The target is a tetratricopeptide repeat protein from Bacteroidales, possibly just one domain of it.

Target sequence: MKNIQQIKDLVSSGSADEVIRATDEWILAGSRDADMAMALYLRGNAFRQKQQWGSAMNCYLQAIEIDPDGPATEAYRNAQDILAYYHKDYYNP

Starting nanobody, numbered sequentially along the chain: EVQLVESGGGLVQAGESLRLSCAASGSIASAIIMGWYRQPPGKQREGVAAISRFDSTVYAESVKGRFAISKANAKNTVYLQMNSLRPEDTAVYYCKVIDRNGEYWGQGTQVTVSS

This is the structural model for those sequences.
């Protein structure tokens, strides 16, 4: 199992699929702590890179519920703003 | 606080199936991650399978294709279907739930697979 720093390094040099696989192992083995929240955040970023917005948002929500002060809170908010911009006529009838 | 009670363990022959159940004292609909862990005799506890509230699943390589995790929110229960059991699957199996408030463990259920 890769530690959180190894997963961060993989974001720089690896593919989104490699990050997703590494965070699968973390979700399975990890405890409820800031590192699990970070793993979920990095997983969300990988799904976003693949343009899988639903999966990305779900990962961010899980990370926020563990650590609301971590980076997933801003990432979720930014993703909501992007989606609202592209669908503004639907949400602002 | 969530209380978890595992059931469904027992003695079976290699190649047979068992279904484990984990009944939660509260709603699991809002749980972040739910999973099954096992401790083989004389070994460290290891993760087996996990499911998110969004139904995404992950599995240990040793059980992929043989085990299936699922949940029933209406019954507040998480399941582990264990097929094609092997003697190395012999362990105490534990349920874990992570929610916004904490991390909760069951007391475990014994699974013994004889050759």
């Amino acid at each position: 199992m890769k530690n959180i720093q190894q997963i961060k390094d993989l974001v720089s040099s690896g593919s989104a699929d490699e990050v997703i696989r590494a965070t699968d192992e973390w979700i399975l083995a990890g405890s409820r702590d800031a590192d699990m929240a970070m793993a979920l955040y990095l997983r969300g970023n990988a799904f976003r890179q693949k343009q899988q917005w639903g999966s990305a948002m779900n990962c961010y929500l899980q990370a926020i519920e563990i650590d609301p002060d971590g980076p997933a809170t801003e990432a979720y908010r930014n993703a909501q703003d992007i989606l609202a911009y592209y669908h503004k006529d639907y949400y602002n009838p | 606080e969530v209380q978890l009670v595992e059931s469904g363990g027992g003695l079976v022959q290699a190649g047979e199936s068992l279904r484990l159940s984990c009944a939660a004292s509260g709603s699991i609909a809002s749980a972040i991650i739910m999973g099954w862990y096992r401790q083989p005799p004389g070994k460290q506890r290891e993760g087996v399978a996990a499911i998110s509230r969004f139904d995404s699943t992950v599995y240990a390589e040793s059980v992929k294709g043989r085990f299936a995790i699922s949940k029933a929110n209406a019954k507040n229960t998480v399941y582990l279907q264990m097929n094609s059991l092997r003697p190395e699957d012999t362990a105490v199996y534990y349920c874990k739930v992570i929610d916004r408030n904490g991390e909760y463990w069951g007391q475990g259920t014994q699974v013994t697979v004889s050759s």

All structures and binding effects described here are computed, and none has been measured.

## Round 1: I33V

Relative to the starting design, our first reference, I33V is predicted to weaken binding. The nanobody's Ile33, in CDR1, rests against Ile27 and Met36 on the target's helices. Valine keeps the branching but is one carbon shorter, and the variant cannot be placed reliably on the target. A reasonable inference is that this hydrophobic patch needs a side chain with more reach.

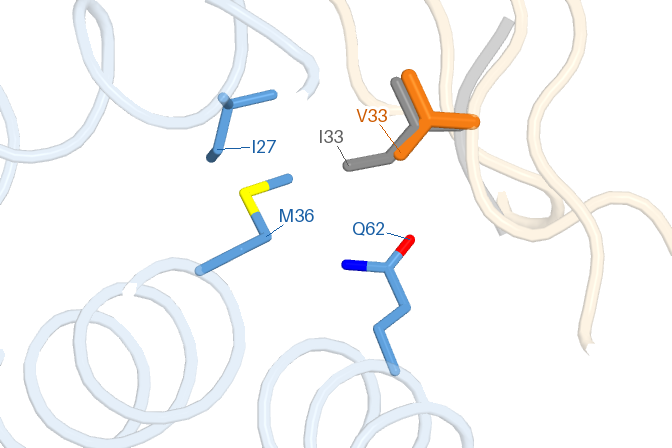
I33V, with the old side chain in gray, the new one in orange, and target residues Ile27, Met36 and Gln62 in blue. Here and below, any dashes link polar atoms that lie close in one sampled model; the text goes by what most predictions agree on, which may be fewer bonds.

## Round 2: E103D

For the E103D variant, predicted binding improves. Glu103, in CDR3, hydrogen-bonds to the backbone of Arg32 in a target loop, whereas the shorter aspartate only grazes Gly30 and Arg32. The gains appear elsewhere: the nanobody's Phe54 now meets target Leu61, and its Ile98 meets target Gly30. Shortening the acid may let the nanobody settle more closely. E103D joins the reference.

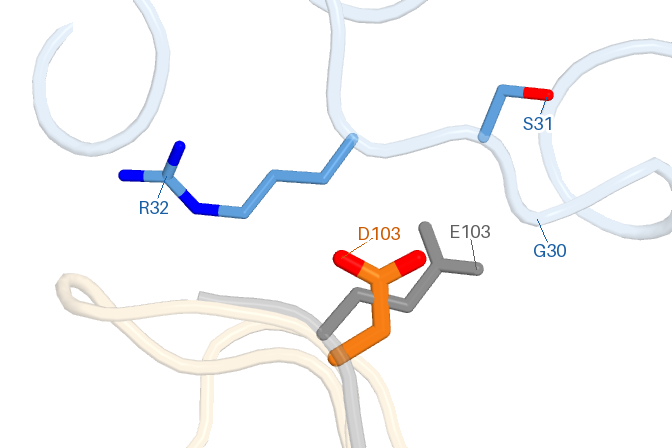
E103D near target residues Gly30, Ser31 and Arg32.

## Round 3: I98P

In terms of predicted binding, the I98P variant is severely impaired. Ile98, in CDR3, lies against the target's Gly30 and Arg32, and with proline no dependable binding mode emerges. Proline removes the projecting hydrophobic side chain, eliminates the backbone NH and restricts the backbone's shape, any of which could unsettle CDR3. The reference keeps Ile98.

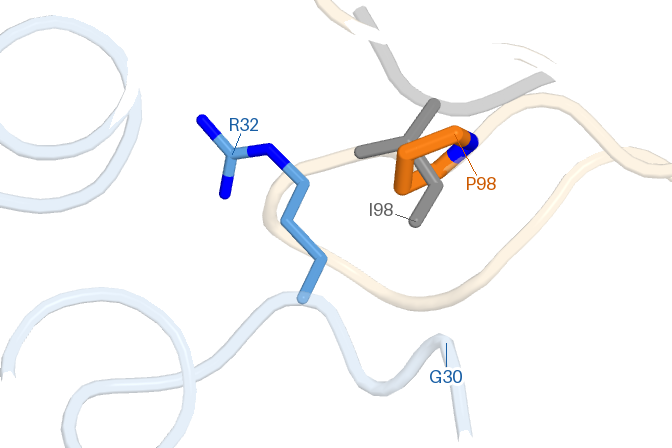
I98P, with the variant laid onto the earlier design's pose, beside target residues Gly30 and Arg32.

## Round 4: V58L

With V58L, modelled binding deteriorates sharply relative to the reference. Val58, in CDR2, nestles against Asp24, Ile27 and Leu28 on a target helix. Leucine looks like a conservative replacement, yet it leaves the complex without a convincing arrangement. It is longer and branches farther from the backbone, so this site probably selects for shape as well as hydrophobicity. Val58 stays.

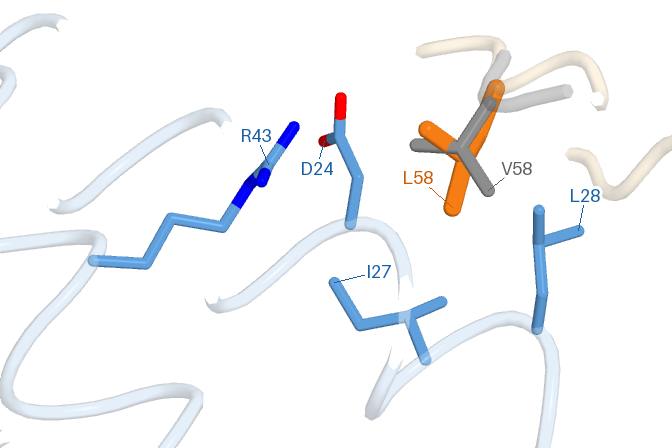
V58L with target residues Asp24, Ile27, Leu28 and Arg43.

## Round 5: S52R

The S52R variant is expected to bind less well. Ser52, in CDR2, only brushes the target's Gln62. Arginine hydrogen-bonds to that glutamine and lies against it, but also brings a positive charge close to target Arg43. Meanwhile, the nanobody's Arg100 loses its salt bridge to target Glu65. Repulsion and the lost bridge plausibly outweigh the new contacts, and the mutation is dropped.

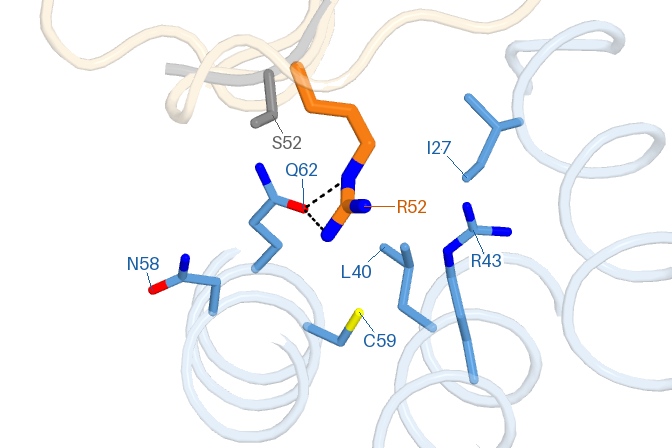
S52R among target residues Ile27, Leu40, Arg43, Asn58, Cys59 and Gln62.

## Round 6: R100W

As far as computed binding goes, the R100W variant is much weaker. Arg100, in CDR3, links two parts of the target through a backbone hydrogen bond with Arg32 and the salt bridge to Glu65. With tryptophan, the nanobody's position becomes uncertain. A rigid, neutral ring seems a poor substitute for a flexible, positive side chain near that glutamate, so Arg100 remains.

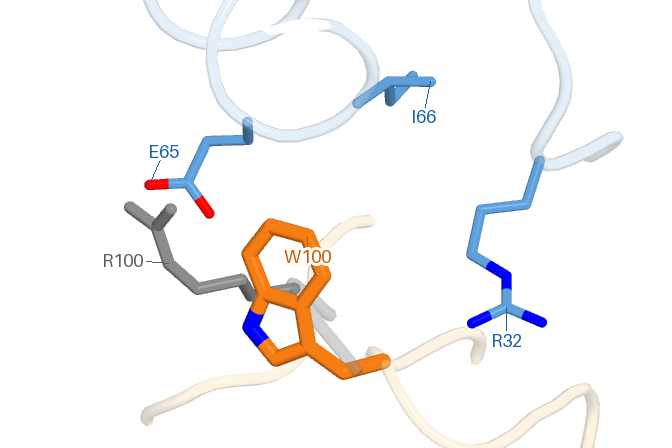
R100W with target residues Arg32, Glu65 and Ile66.

## Round 7: G102Y

Relative to the reference, G102Y leaves predicted binding about the same. Glycine and tyrosine at this CDR3 position both merely skim target Arg32. Their neighbors do rearrange: the nanobody's Asn101 gains a backbone hydrogen bond with Arg32 as Asp99 loses one, and Asp103 forms a salt bridge to the same arginine. These changes bring no apparent net benefit, and Gly102 is kept.

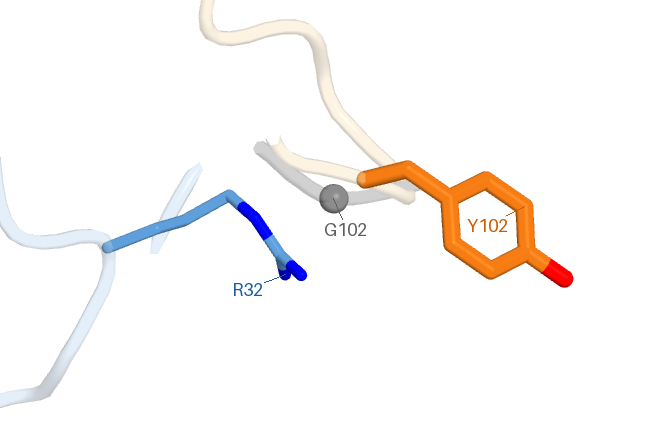
G102Y beside target residue Arg32.

## Round 8: D103W

For the D103W variant, predicted binding falls steeply. Asp103 lightly touches the target's Gly30 and Arg32, while tryptophan keeps only a glancing contact with Arg32. The salt bridge from nanobody Arg100 to target Glu65 also disappears. Since aspartate outperforms both glutamate and tryptophan, a small acid seems best suited to this spot beside an arginine. The reference retains Asp103.

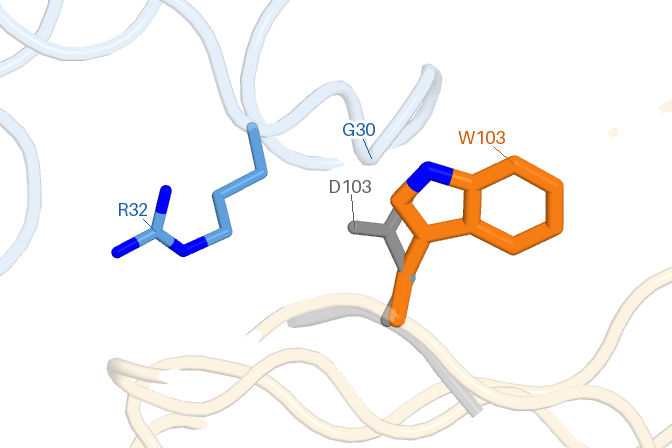
D103W near target residues Gly30 and Arg32.

## Round 9: R100V

Judged by modelled binding, the R100V variant is impaired. Valine preserves the hydrogen bond with target Arg32, which uses the nanobody's backbone, but cannot form arginine's salt bridge to Glu65. As with tryptophan, removing the positive charge is costly, though the smaller residue is apparently easier to accommodate. Arg100 is retained.

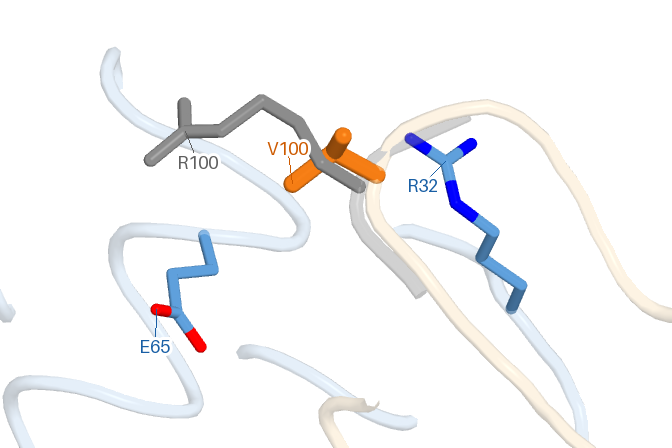
R100V with target residues Arg32 and Glu65.

## Round 10: A50G

With A50G, computed binding deteriorates greatly compared with the reference. Ala50, in CDR2, makes only marginal contact with the target's Ile27 and Leu28, yet the glycine variant finds no well-defined placement. Such light contacts hardly explain so large an effect. The methyl group may support the nanobody's own structure, or glycine may make the backbone too flexible. Ala50 stays.

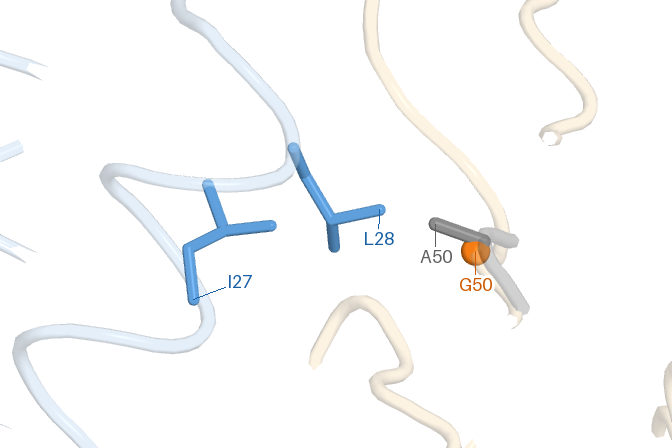
A50G beside target residues Ile27 and Leu28.

## Round 11: S52D

The S52D variant is predicted to bind better. Where serine scarcely reaches target Gln62, aspartate sits against it and forms a hydrogen bond. The gain comes despite looser contact between nanobody Ile33 and target Met36, and between nanobody Phe54 and target Leu61.

Arginine also engages Gln62 in round 5, so that bond alone cannot account for the difference. More likely, a compact, negative side chain suits the neighborhood of target Arg43, although no salt bridge to it appears. S52D is carried forward.

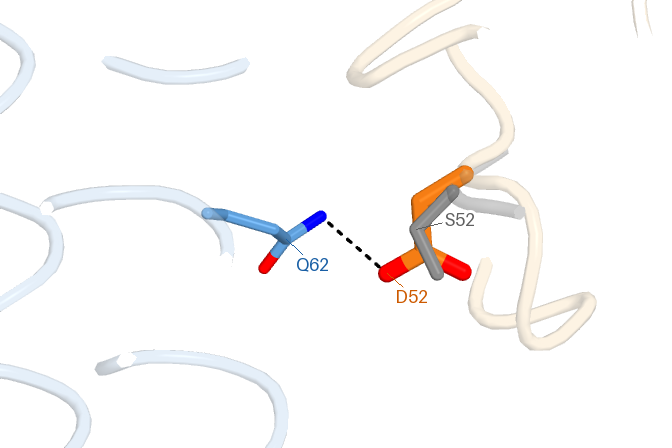
S52D with target residue Gln62.

## Round 12: R100E

In predicted binding, the R100E variant is heavily impaired. Glutamate keeps the backbone hydrogen bond with target Arg32, but the nanobody's Ile32 loses its own backbone bond to target Gln62. In the current reference model, Arg100 no longer forms a salt bridge to target Glu65, so a broken bridge is not the explanation. Placing one acid near another may be unfavorable nonetheless, consistent with arginine outperforming every replacement tried. Arg100 stays.

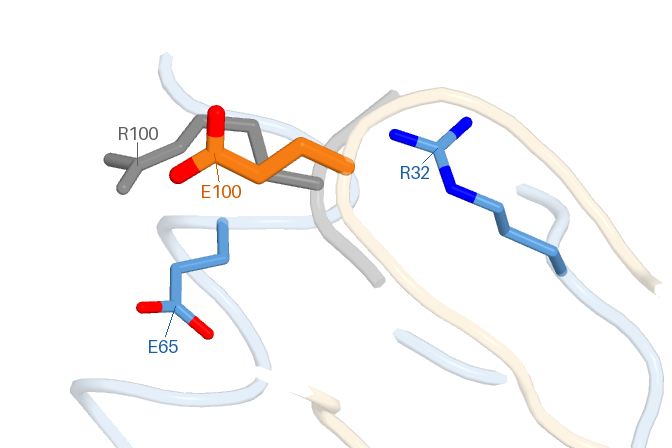
R100E with target residues Arg32 and Glu65.

## Round 13: I33F

Relative to the reference, I33F improves modelled binding. By this stage, Ile33 makes only faint contact with the target's Ile27, Met36 and Gln62. Phenylalanine fits against Ile27 and Met36 and extends to Leu40. Together with round 1, this suggests a hydrophobic patch that valine underfills and an aromatic ring covers well. I33F enters the reference.

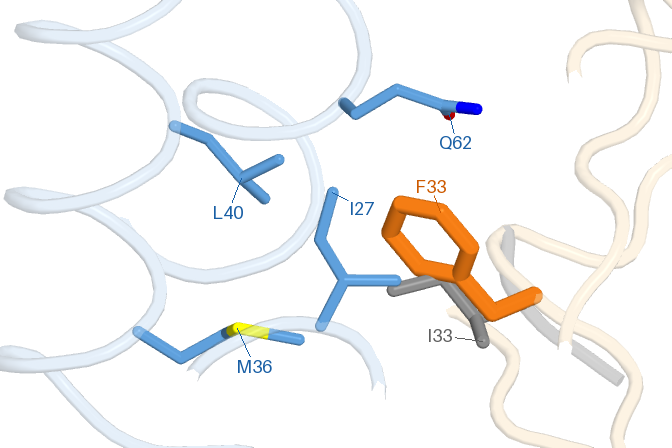
I33F among target residues Ile27, Met36, Leu40 and Gln62.

## Round 14: D52Y

For the D52Y variant, expected binding drops sharply. Asp52, which in this reference only grazes target Gln62, gives way to a ring pressed against Ile27 and Gln62. The nanobody's Phe33, Phe54 and Ile98 pick up contacts with target Gly30, Leu61 and Ser31, respectively. However, Phe33 loses target Met36 and Leu40, and the nanobody's Ile32 loses its packing against Gln62.

Tyrosine probably crowds CDR1 out of its favored position, and it also removes the negative charge. Like arginine, it suggests that bulk is unwelcome here. Asp52 is kept.

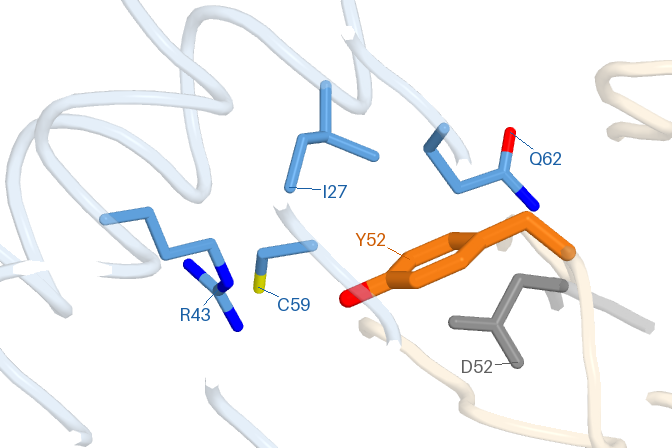
D52Y with target residues Ile27, Arg43, Cys59 and Gln62.

## Round 15: F54Y

As for computed binding, the F54Y variant is essentially unchanged. Either ring at this CDR2 position lies along the target's Asn58 and Gln62. The added hydroxyl finds no new partner, which suggests that the shared aromatic ring does the work. The reference keeps Phe54.

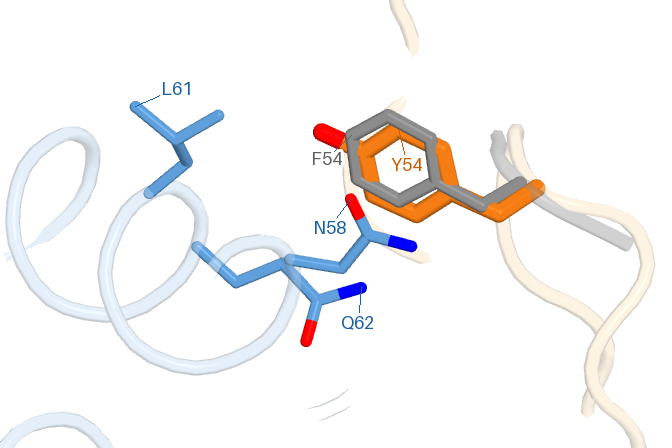
F54Y with target residues Asn58, Leu61 and Gln62.

## Round 16: N101R

With N101R, predicted binding stays close to that of the reference. Both asparagine and arginine at this CDR3 position sit at the fringe of the interface, just touching target Arg32. The longer, positive side chain can presumably point toward solvent and avoid the like charge. Asn101 remains.

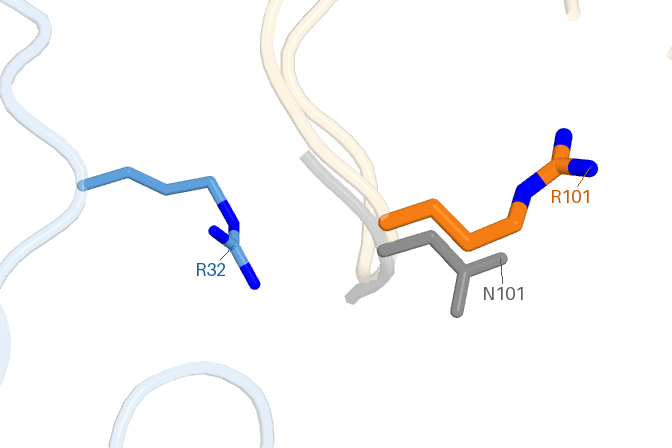
N101R beside target residue Arg32.

## Round 17: D99K

For the D99K variant, modelled binding improves. Asp99, in CDR3, makes a backbone hydrogen bond with target Arg32, and lysine gives this up for minimal contact. Elsewhere, the nanobody's Asp103 forms a salt bridge to Arg32, its Arg53 hydrogen-bonds to target Gln62, and its Phe54 regains target Leu61.

The benefit therefore looks indirect, perhaps arising from a shift in CDR3's shape or charge balance. The Asp103 bridge also appears in round 7 without a net gain, so it may not be sufficient alone. D99K is carried forward.

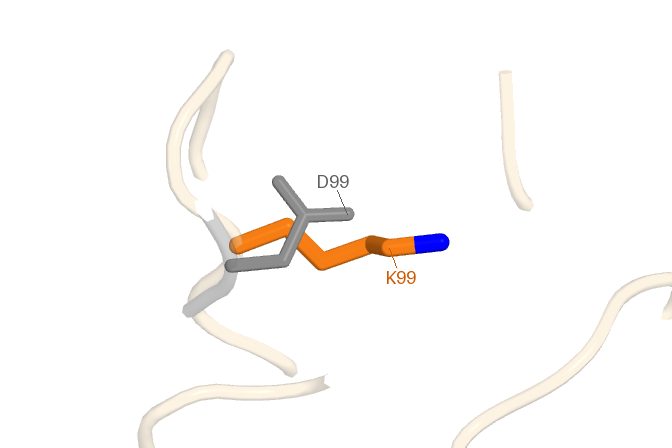
D99K, with no target residue close enough to be drawn.

## The final design and what the target favors

The best design carries I33F+S52D+D99K+E103D. It is predicted to bind far better than the starting nanobody, with a confidently modelled interface.

Final sequence: EVQLVESGGGLVQAGESLRLSCAASGSIASAIFMGWYRQPPGKQREGVAAIDRFDSTVYAESVKGRFAISKANAKNTVYLQMNSLRPEDTAVYYCKVIKRNGDYWGQGTQVTVSS

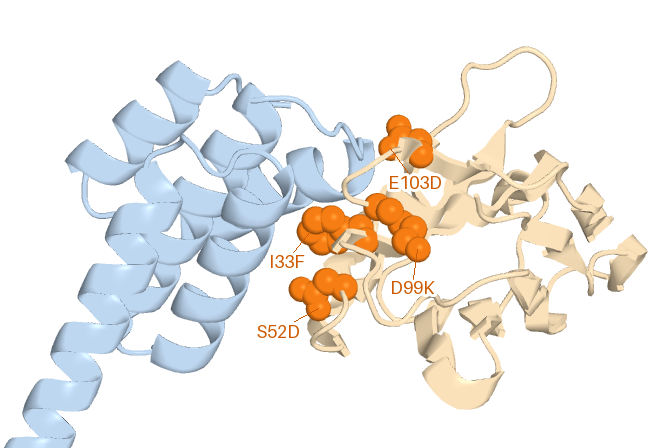
The whole final complex, with the target in pale blue, the nanobody in pale orange and the side chains that differ from the start as orange spheres.

The predictions favor hydrophobic side chains matched to the space around the target's Ile27. Nanobody position 33 benefits from phenylalanine, which spans Ile27, Met36 and Leu40, while position 58 prefers compact valine against Asp24, Ile27 and Leu28. Framework Tyr37, never varied here, lies against target Leu28 and hydrogen-bonds to its backbone.

Target Gln62 is a second focus. It hydrogen-bonds with the nanobody's Arg53 and the backbone of its Ile32, whose side chain also covers target Glu65 and Ile66. An aromatic ring at position 54 lies along target Asn58, Leu61 and Gln62, and a small acid is favored at position 52.

CDR3 holds the target's loop. Lys96 hydrogen-bonds to the backbone of Gly30, Ile98 rests against Gly30 and Arg32, and Asp103 pairs with Arg32. Position 100 favors arginine, which bonds to Arg32 through its backbone and lies against target Glu65. Lysine is preferred to aspartate at 99, while 101 and 102 tolerate the larger residues tried.

The predictions argue against shrinking positions 33 or 50, lengthening 58, placing proline at 98, or giving up arginine at 100. They also disfavor bulky side chains at 52 and 103, and a positive charge close to the target's Arg43.